# Designing a nanobody against a bacterial tetratricopeptide repeat protein

The target, a bacterial tetratricopeptide repeat protein or one domain of it: MSQSISTTQDDLAQKSTLELAQLLAEKCAIAPNDWHRLKANRKAQANQHITAALVYLESGQTQEALAHLQQAVGWLDRSVSPLPCPTHGTH

The starting binder, a 115-residue nanobody: QVQLQESGGGLVQPGGSLRLSCAASGSDYTPSFMGWYRQPPGKQREWVATISIGGNANYADSVKGRFAISRDNAKNTVYLQMNDLKPEDTAVYYCNAFVRGTVSWGQGTQVTVSS

This is the structural model for those sequences.
């Protein structure tokens, strides 16, 4: 079978909702190397939580999903604020 | 695959304190989130606290002001400081880690609050 990259409807239908959520969560994750740049980016913070919530929801773990959705709301409505970077070595 | 190992559970009197630890190993990636959950006897597992890679924490209402979650990203370890413990806090405490879209759970550590 050829290894073509495809976004056809057949490829989408072959992946479960959980698999798609996991790929999206991986894409939205804030890496440690990006943390200083992205820690105050409310969209990036909210997306990290929203996609994690979707993974938990599709795994049947509703309380975990709710906790992440509450955090996502806090980033968007500004009730959650970024913290100073925790202790780490020199850059 | 990420493996999680909880420690620090035990028997404590009401009003006492315990500190739980959970170390994540088996992956080169820092978890986006680490968290604590608990399962009281005869009840469903319930959320306790979650902490992001940058230290932002969130708590269930039942533990706000008494519990504090923290993490050491260099050690991929999450901690739960539990103060003013009550019999209702008796449960098996599980940690989890969210790494690149995958959730991993520890095996749990027993916390018993009794006189």
């Amino acid at each position: 079978m050829s290894q073509s990259i495809s976004t056809t409807q057949d490829d989408l239908a072959q992946k479960s909702t959980l698999e798609l959520a996991q790929l999206l969560a991986e894409k939205c994750a804030i890496a440690p190397n990006d943390w200083h740049r992205l820690k105050a980016n409310r969209k990036a913070q909210a997306n990290q939580h929203i996609t994690a919530a979707l993974v938990y929801l599709e795994s049947g773990q509703t309380q975990e999903a709710l906790a992440h959705l509450q955090q996502a709301v806090g980033w968007l409505d500004r009730s959650v604020s970024p913290l100073p970077c925790p202790t780490h070595g020199t850059h | 695959q990420v493996q999680l190992q909880e420690s620090g559970g035990g028997l404590v009197q009401p009003g006492g304190s315990l500190r739980l630890s959970c170390a994540a190993s088996g992956s080169d990636y820092t978890p986006s989130f680490m968290g604590w959950y608990r399962q009281p006897p005869g009840k469903q597992r319930e959320w306790v606290a979650t902490i992001s890679i940058g230290g932002n924490a969130n708590y269930a209402d039942s533990v706000k002001g008494r519990f504090a979650i923290s993490r050491d990203n260099a050690k991929n370890t999450v901690y739960l400081q539990m103060n003013d413990l009550k019999p209702e806090d008796t449960a098996v405490y599980y940690c989890n880690a969210f790494v690149r879209g995958t959730v991993s759970w520890g095996q749990g550590t027993q916390v018993t609050v009794s006189s």

The site is mostly helical, with loops at its edges. The binder's CDR1 meets target P32 and the surface around H49 and H68, while CDR2 reaches W35, Q71 and L83. CDR3 covers target Q22, E26, A52 and Y56, and the framework touches E64 and A67. Numbering is sequential along each chain rather than following an antibody scheme.

All structures and binding outcomes here are computed, and none has been measured. Each variant mutates the incumbent, the best binder so far, and is compared with it.

## 1. What does F to L at position 98 do?

Predicted affinity hardly moves, so the starting design stays. In CDR3, F98 rests against target A25, A52, V55 and Y56, whereas leucine keeps only A52. Binder N56 also loses its hydrogen bond to the target's S81 backbone. The contacts do not explain why these losses cost so little.

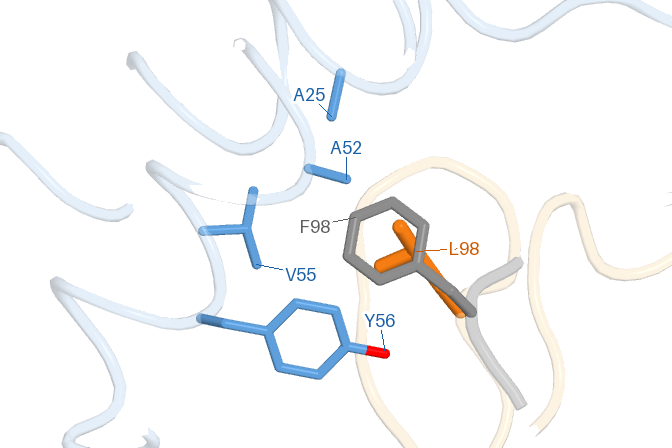
F to L at position 98 near target A25, A52, V55 and Y56, with the old side chain gray, the new one orange and target residues blue. The close-ups each come from a single predicted structure, whose polar contacts are dashed; the text counts only contacts that most of the models share.

## 2. How do F to Y at position 33, F to Y at 98 and R to F at 100 fare?

Computed binding drops sharply, and the complex cannot be modelled reliably. The mutations add hydroxyls to rings nestled against the target and remove R100's salt bridge with target E26. Any could be responsible.

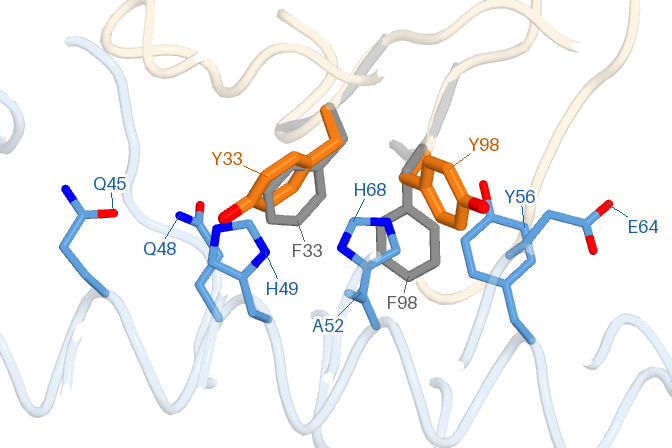
F to Y at positions 33 and 98, overlaid on the earlier pose, near target H49, A52, Y56 and H68.

## 3. What about G to I at position 54 with N to F at 96?

Predicted affinity decreases greatly, leaving no trustworthy structure. Binder G54 only grazes target W35 and L83, and binder N96 grazes target Y56. The larger side chains may not fit.

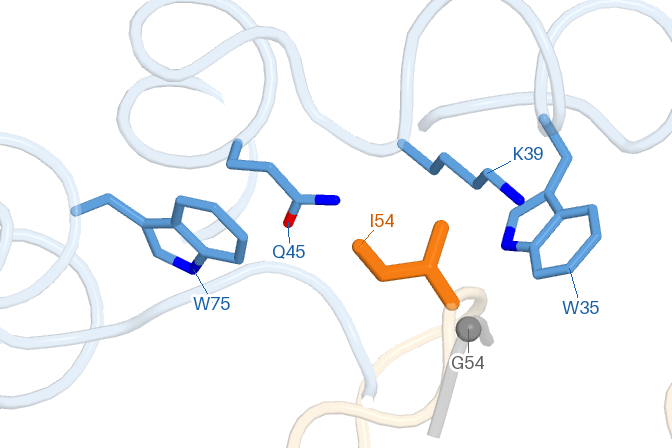
G to I at position 54 near target W35, K39 and W75.

## 4. What follows from N to T at position 56?

Computed binding goes down. In CDR2, N56 bonds to the target's S81 backbone and leans on L83, while threonine merely brushes target Q71. The shorter reach may matter, and a new hydrogen bond from binder W47 to target E64 does not compensate.

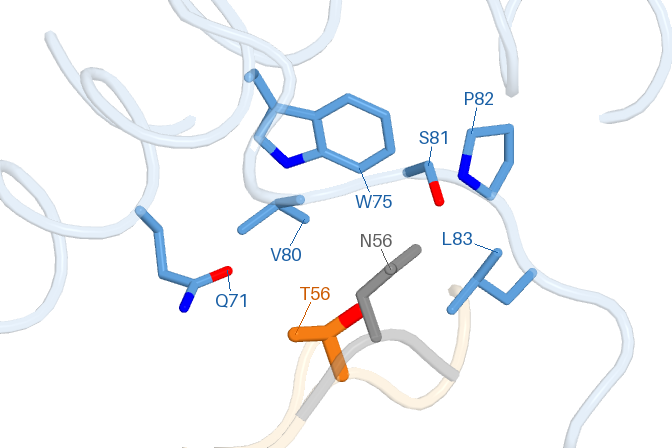
N to T at position 56 near target Q71, S81 and L83.

## 5. How do G to W at position 54, R to H at 100 and G to Q at 101 combine?

Predicted affinity falls steeply, and the binder's placement becomes uncertain. Two flexible glycines are replaced, including G101, whose backbone bonds to target Q22. Histidine is also a poor substitute for arginine opposite target E26. These effects cannot be separated.

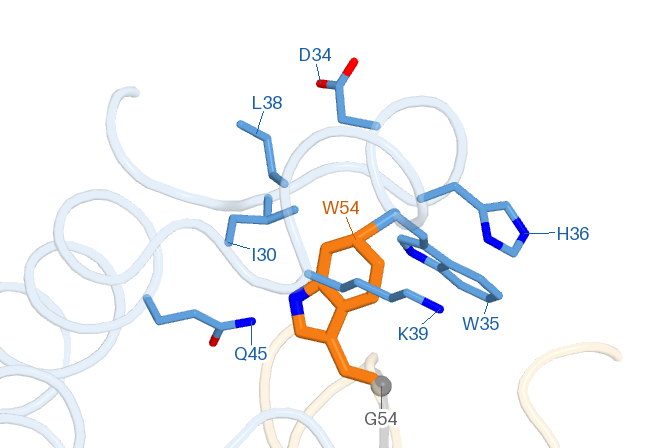
G to W at position 54 near target W35, L38 and K39.

## 6. What happens with F to L at position 98 and G to R at 101?

Predicted affinity decreases. L98 again holds only target A52. R101 keeps the backbone bond to target Q22, lies against that residue and adds a salt bridge with E26. Since L98 alone is about neutral, arginine or the pairing seems responsible, despite those attractive contacts.

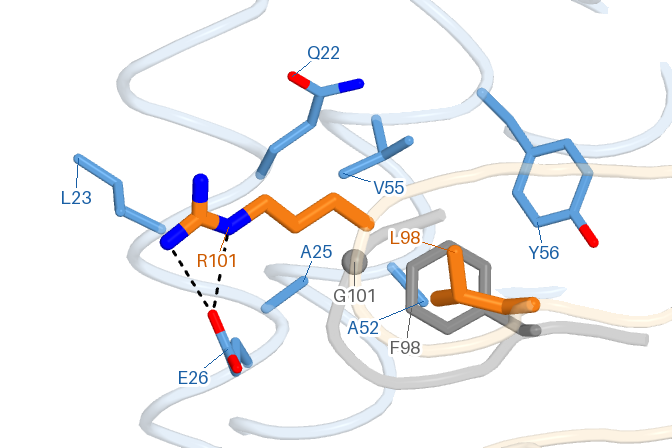
F to L at position 98 and G to R at 101 near target Q22, E26 and A52.

## 7. Where does N to I at position 56 lead?

Computed binding stays about level, and the incumbent stands. Isoleucine gives up the bond to target S81 but nestles against W35, W75 and L83. Hydrophobic contact apparently substitutes for the polar one, an exchange threonine does not achieve.

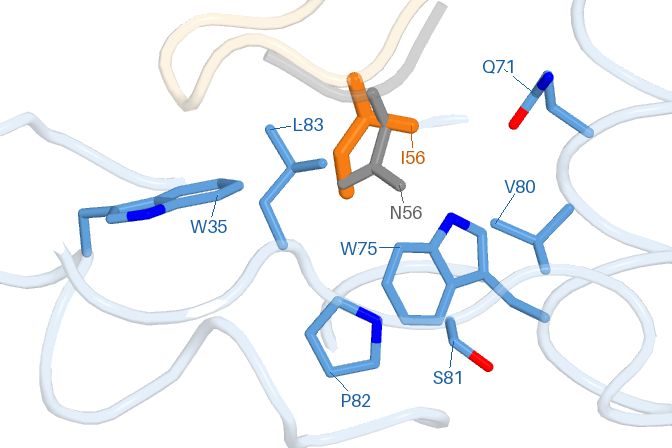
N to I at position 56 near target W35, W75 and L83.

## 8. What comes of G to Y at position 55, N to E at 56 and G to W at 101?

Computed binding goes far down, with no dependable model of the complex. Bulky rings replace glycines beside target L83 and Q22. Glutamate also brings charge to a partly hydrophobic patch and lacks asparagine's hydrogen-bond donor. No single culprit emerges.

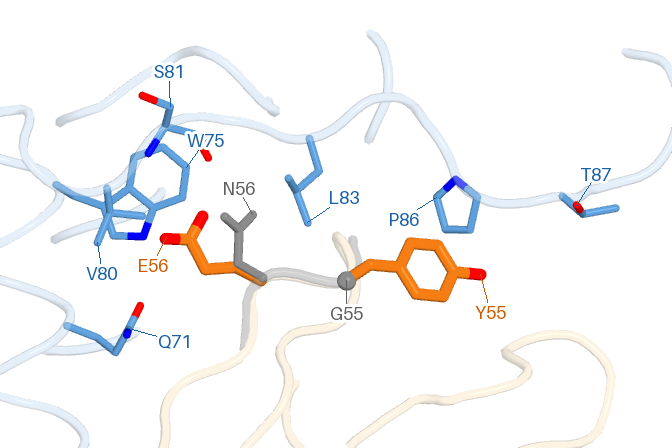
G to Y at position 55 and N to E at 56, overlaid on the earlier pose, near target W75, S81 and L83.

## 9. What does G to P at position 55 do?

Predicted affinity is essentially unchanged, so proline is not kept. Both residues only skim target L83. Binder N56 loses its bond to target S81, suggesting again that this bond is dispensable.

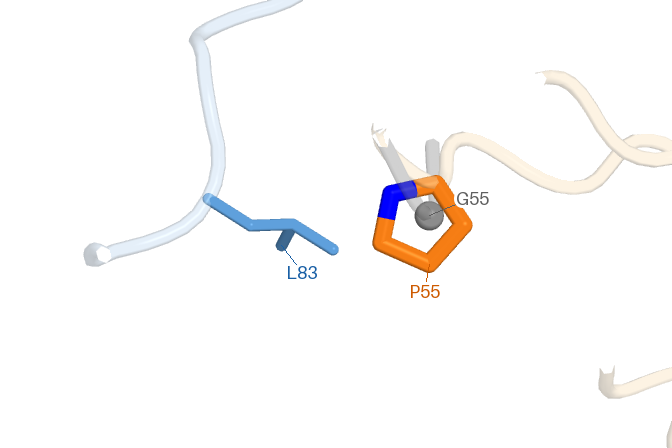
G to P at position 55 near target L83.

## 10. How do S to N at position 32 and V to I at 99 fare?

Predicted affinity increases, making this variant the incumbent. In CDR1, serine only brushes target A29 and Q48, but the longer asparagine hydrogen-bonds to the I30 backbone. Neither residue at 99 makes lasting contact.

Binder Y37 now meets target Q61, and binder N58 bonds to target Q71, while the S81 bond disappears. N32 is a plausible contributor, though it is not tested alone.

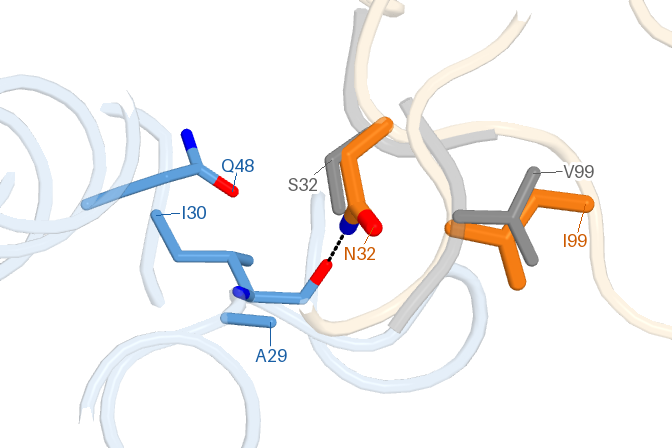
S to N at position 32 and V to I at 99 near target A29, I30 and Q48.

## 11. What about Y to D at position 29 with G to S at 55?

Computed binding goes down. Neither residue at binder position 29 touches the target steadily, and serine grazes target L83 just as glycine does. The contacts offer no explanation.

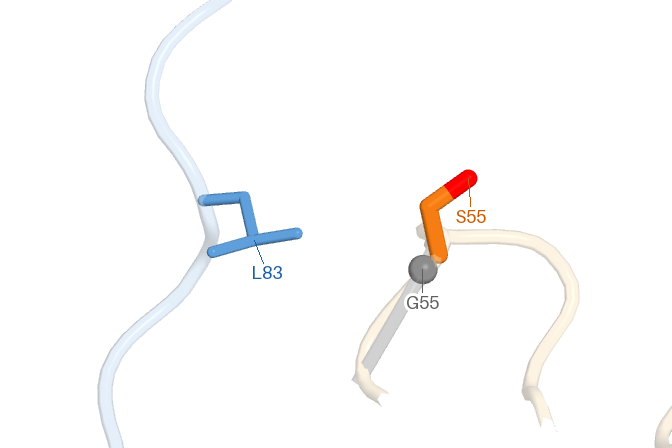
G to S at position 55 near target L83.

## 12. What follows from Y to E at position 29, T to N at 50 and F to Q at 98?

Predicted affinity decreases markedly. Binder T50 lies against target E64 and hydrogen-bonds to it, whereas asparagine only brushes H68. Polar Q98 scarcely reaches the hydrophobic patch at target A25, A52 and Y56. E29 makes no lasting contact. Either loss could matter, despite a new bond from binder N96 to target Y56.

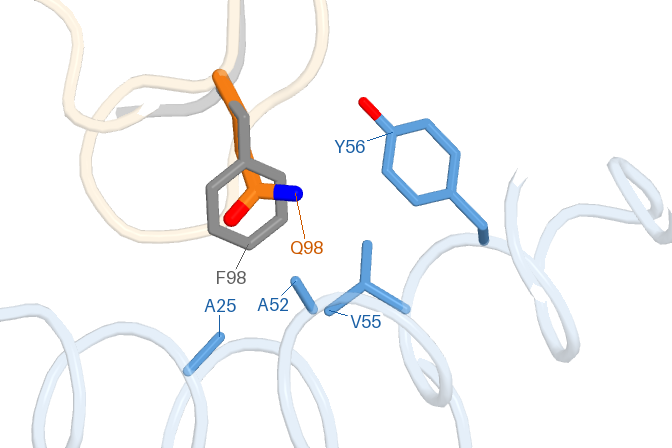
F to Q at position 98 near target A25, A52, V55 and Y56.

## 13. Where does V to I at position 103 lead?

Computed binding goes up, and this variant takes over as incumbent. In CDR3, valine touches target Y56, while isoleucine reaches V55 too. The extra carbon probably covers this hydrophobic surface better. Hydrogen bonds also form from binder N96 to target Y56 and from binder G101 to target Q22.

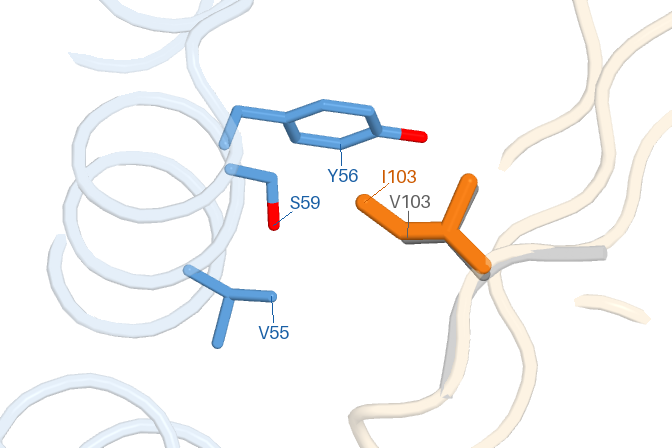
V to I at position 103 near target V55, Y56 and S59.

## 14. How do F to V at position 33 and G to P at 54 combine?

Predicted affinity drops a long way. F33 spans target Q48, H49, A52 and H68, but valine retains only H68. P54 gains contact with target W35 and K39, while binder Y37 loses its hold on target Q61 and E64. Losing the ring seems costly, though proline may also distort CDR2.

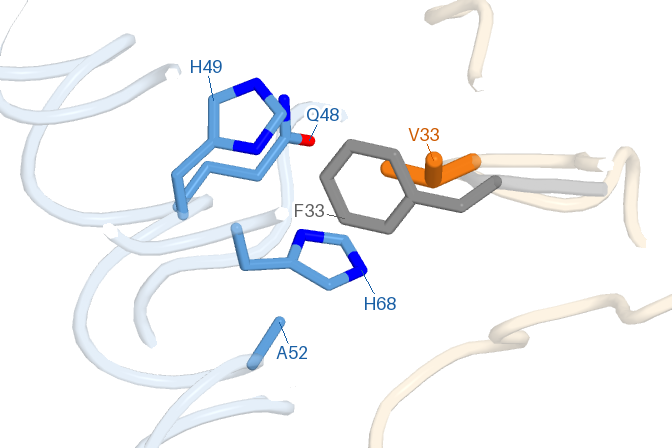
F to V at position 33 near target Q48, H49, A52 and H68.

## 15. What happens with Y to W at position 29, I to Q at 53 and A to S at 57?

Predicted affinity increases, and all three mutations enter the incumbent. Binder Y29, by now touching target P32, gives way to a broader ring that lies along target A29, I30, A31 and P32. Position 53 still contacts target W35, and 57 still skims target Q71.

Some contacts vanish, including binder G101's bond to target Q22. Tryptophan's wider coverage is the likeliest benefit, but it is not isolated.

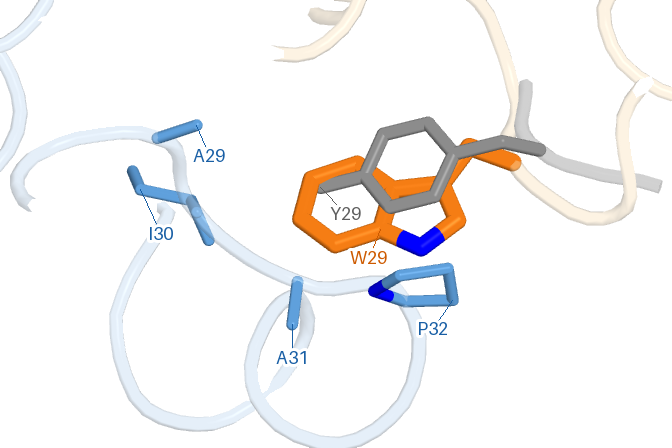
Y to W at position 29 near target A29, I30, A31 and P32.

## 16. What comes of T to Y at position 50, Q to W at 53 and N to Y at 96?

Computed binding goes down. The rings add contacts: Y50 with target H49, A67 and H68, W53 with P32, and Y96 with E64. However, hydrogen bonds to target E64, Y56 and Q71 are lost, while others form to the target backbone. The original side-chain bonds may be worth more than the added bulk.

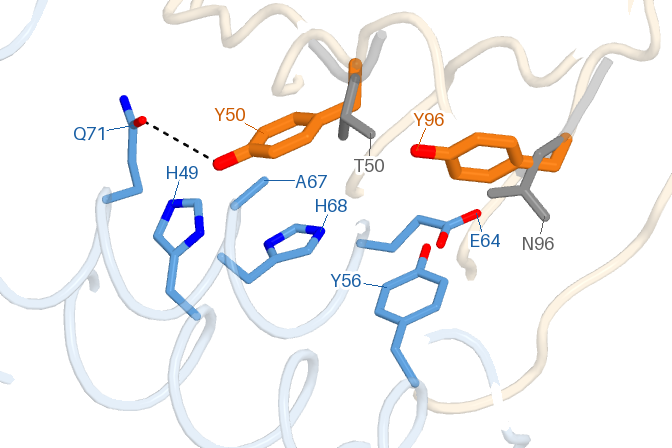
T to Y at position 50 and N to Y at 96 near target Y56, E64 and H68.

## 17. What does G to K at position 55 do?

Computed binding holds roughly steady, leaving the incumbent in place. Lysine, like glycine, only brushes target L83 and finds no charged partner. Binder N56 slips off L83 at little apparent cost.

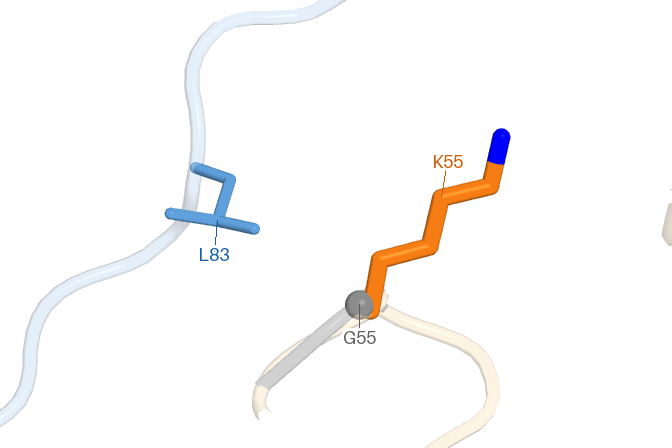
G to K at position 55 near target L83.

## 18. How do W to F at position 29, S to A at 57 and I to V at 103 fare?

Predicted affinity decreases. F29 keeps target A31 and P32 but loses A29 and I30. V103 loses target V55, and binder N96's bond to target Y56 disappears. Position 57 still grazes target Q71. Reduced coverage at 29 and 103 plausibly outweighs new contacts from binder R100.

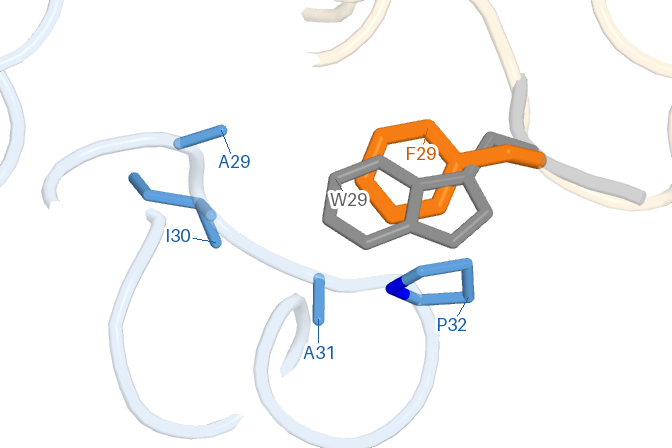
W to F at position 29 near target A29, I30, A31 and P32.

## What the target wants

Variant 15 is the best overall, with a confidently modelled interface and far higher predicted affinity than the start. It carries W29, N32, Q53, S57, I99 and I103.

Its sequence: QVQLQESGGGLVQPGGSLRLSCAASGSDWTPNFMGWYRQPPGKQREWVATISQGGNSNYADSVKGRFAISRDNAKNTVYLQMNDLKPEDTAVYYCNAFIRGTISWGQGTQVTVSS

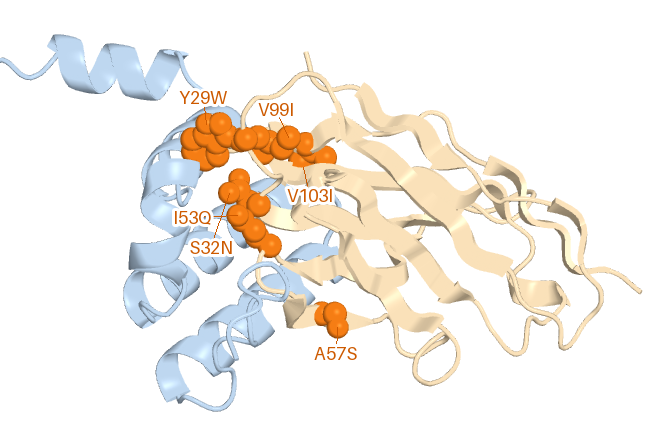
The final complex, with the target pale blue, the binder pale orange and side chains that differ from the start as orange spheres.

The predictions favor broad hydrophobic coverage: binder W29 along the target's A29 to P32 loop, F33 between H49 and H68, and F98 and I103 over V55 and Y56. Leucine is tolerated at 98 when introduced alone. I103 is the only improvement traced to a single mutation.

Around these, the favored design places polar partners. Binder Y37 and T50 hydrogen-bond to target E64, N58 to target Q71, N96 to target Y56, and N32, in this final model, to target Q48. Binder R100 supplies positive charge opposite target E26.

Binder position 55 accepts proline or lysine, and 56 accepts isoleucine, but threonine there lowers computed binding. The predictions also discourage replacing G54 or G101, shrinking F33, making 29 acidic or 98 polar, and putting rings at 50 and 96, although these warnings all come from combined mutations.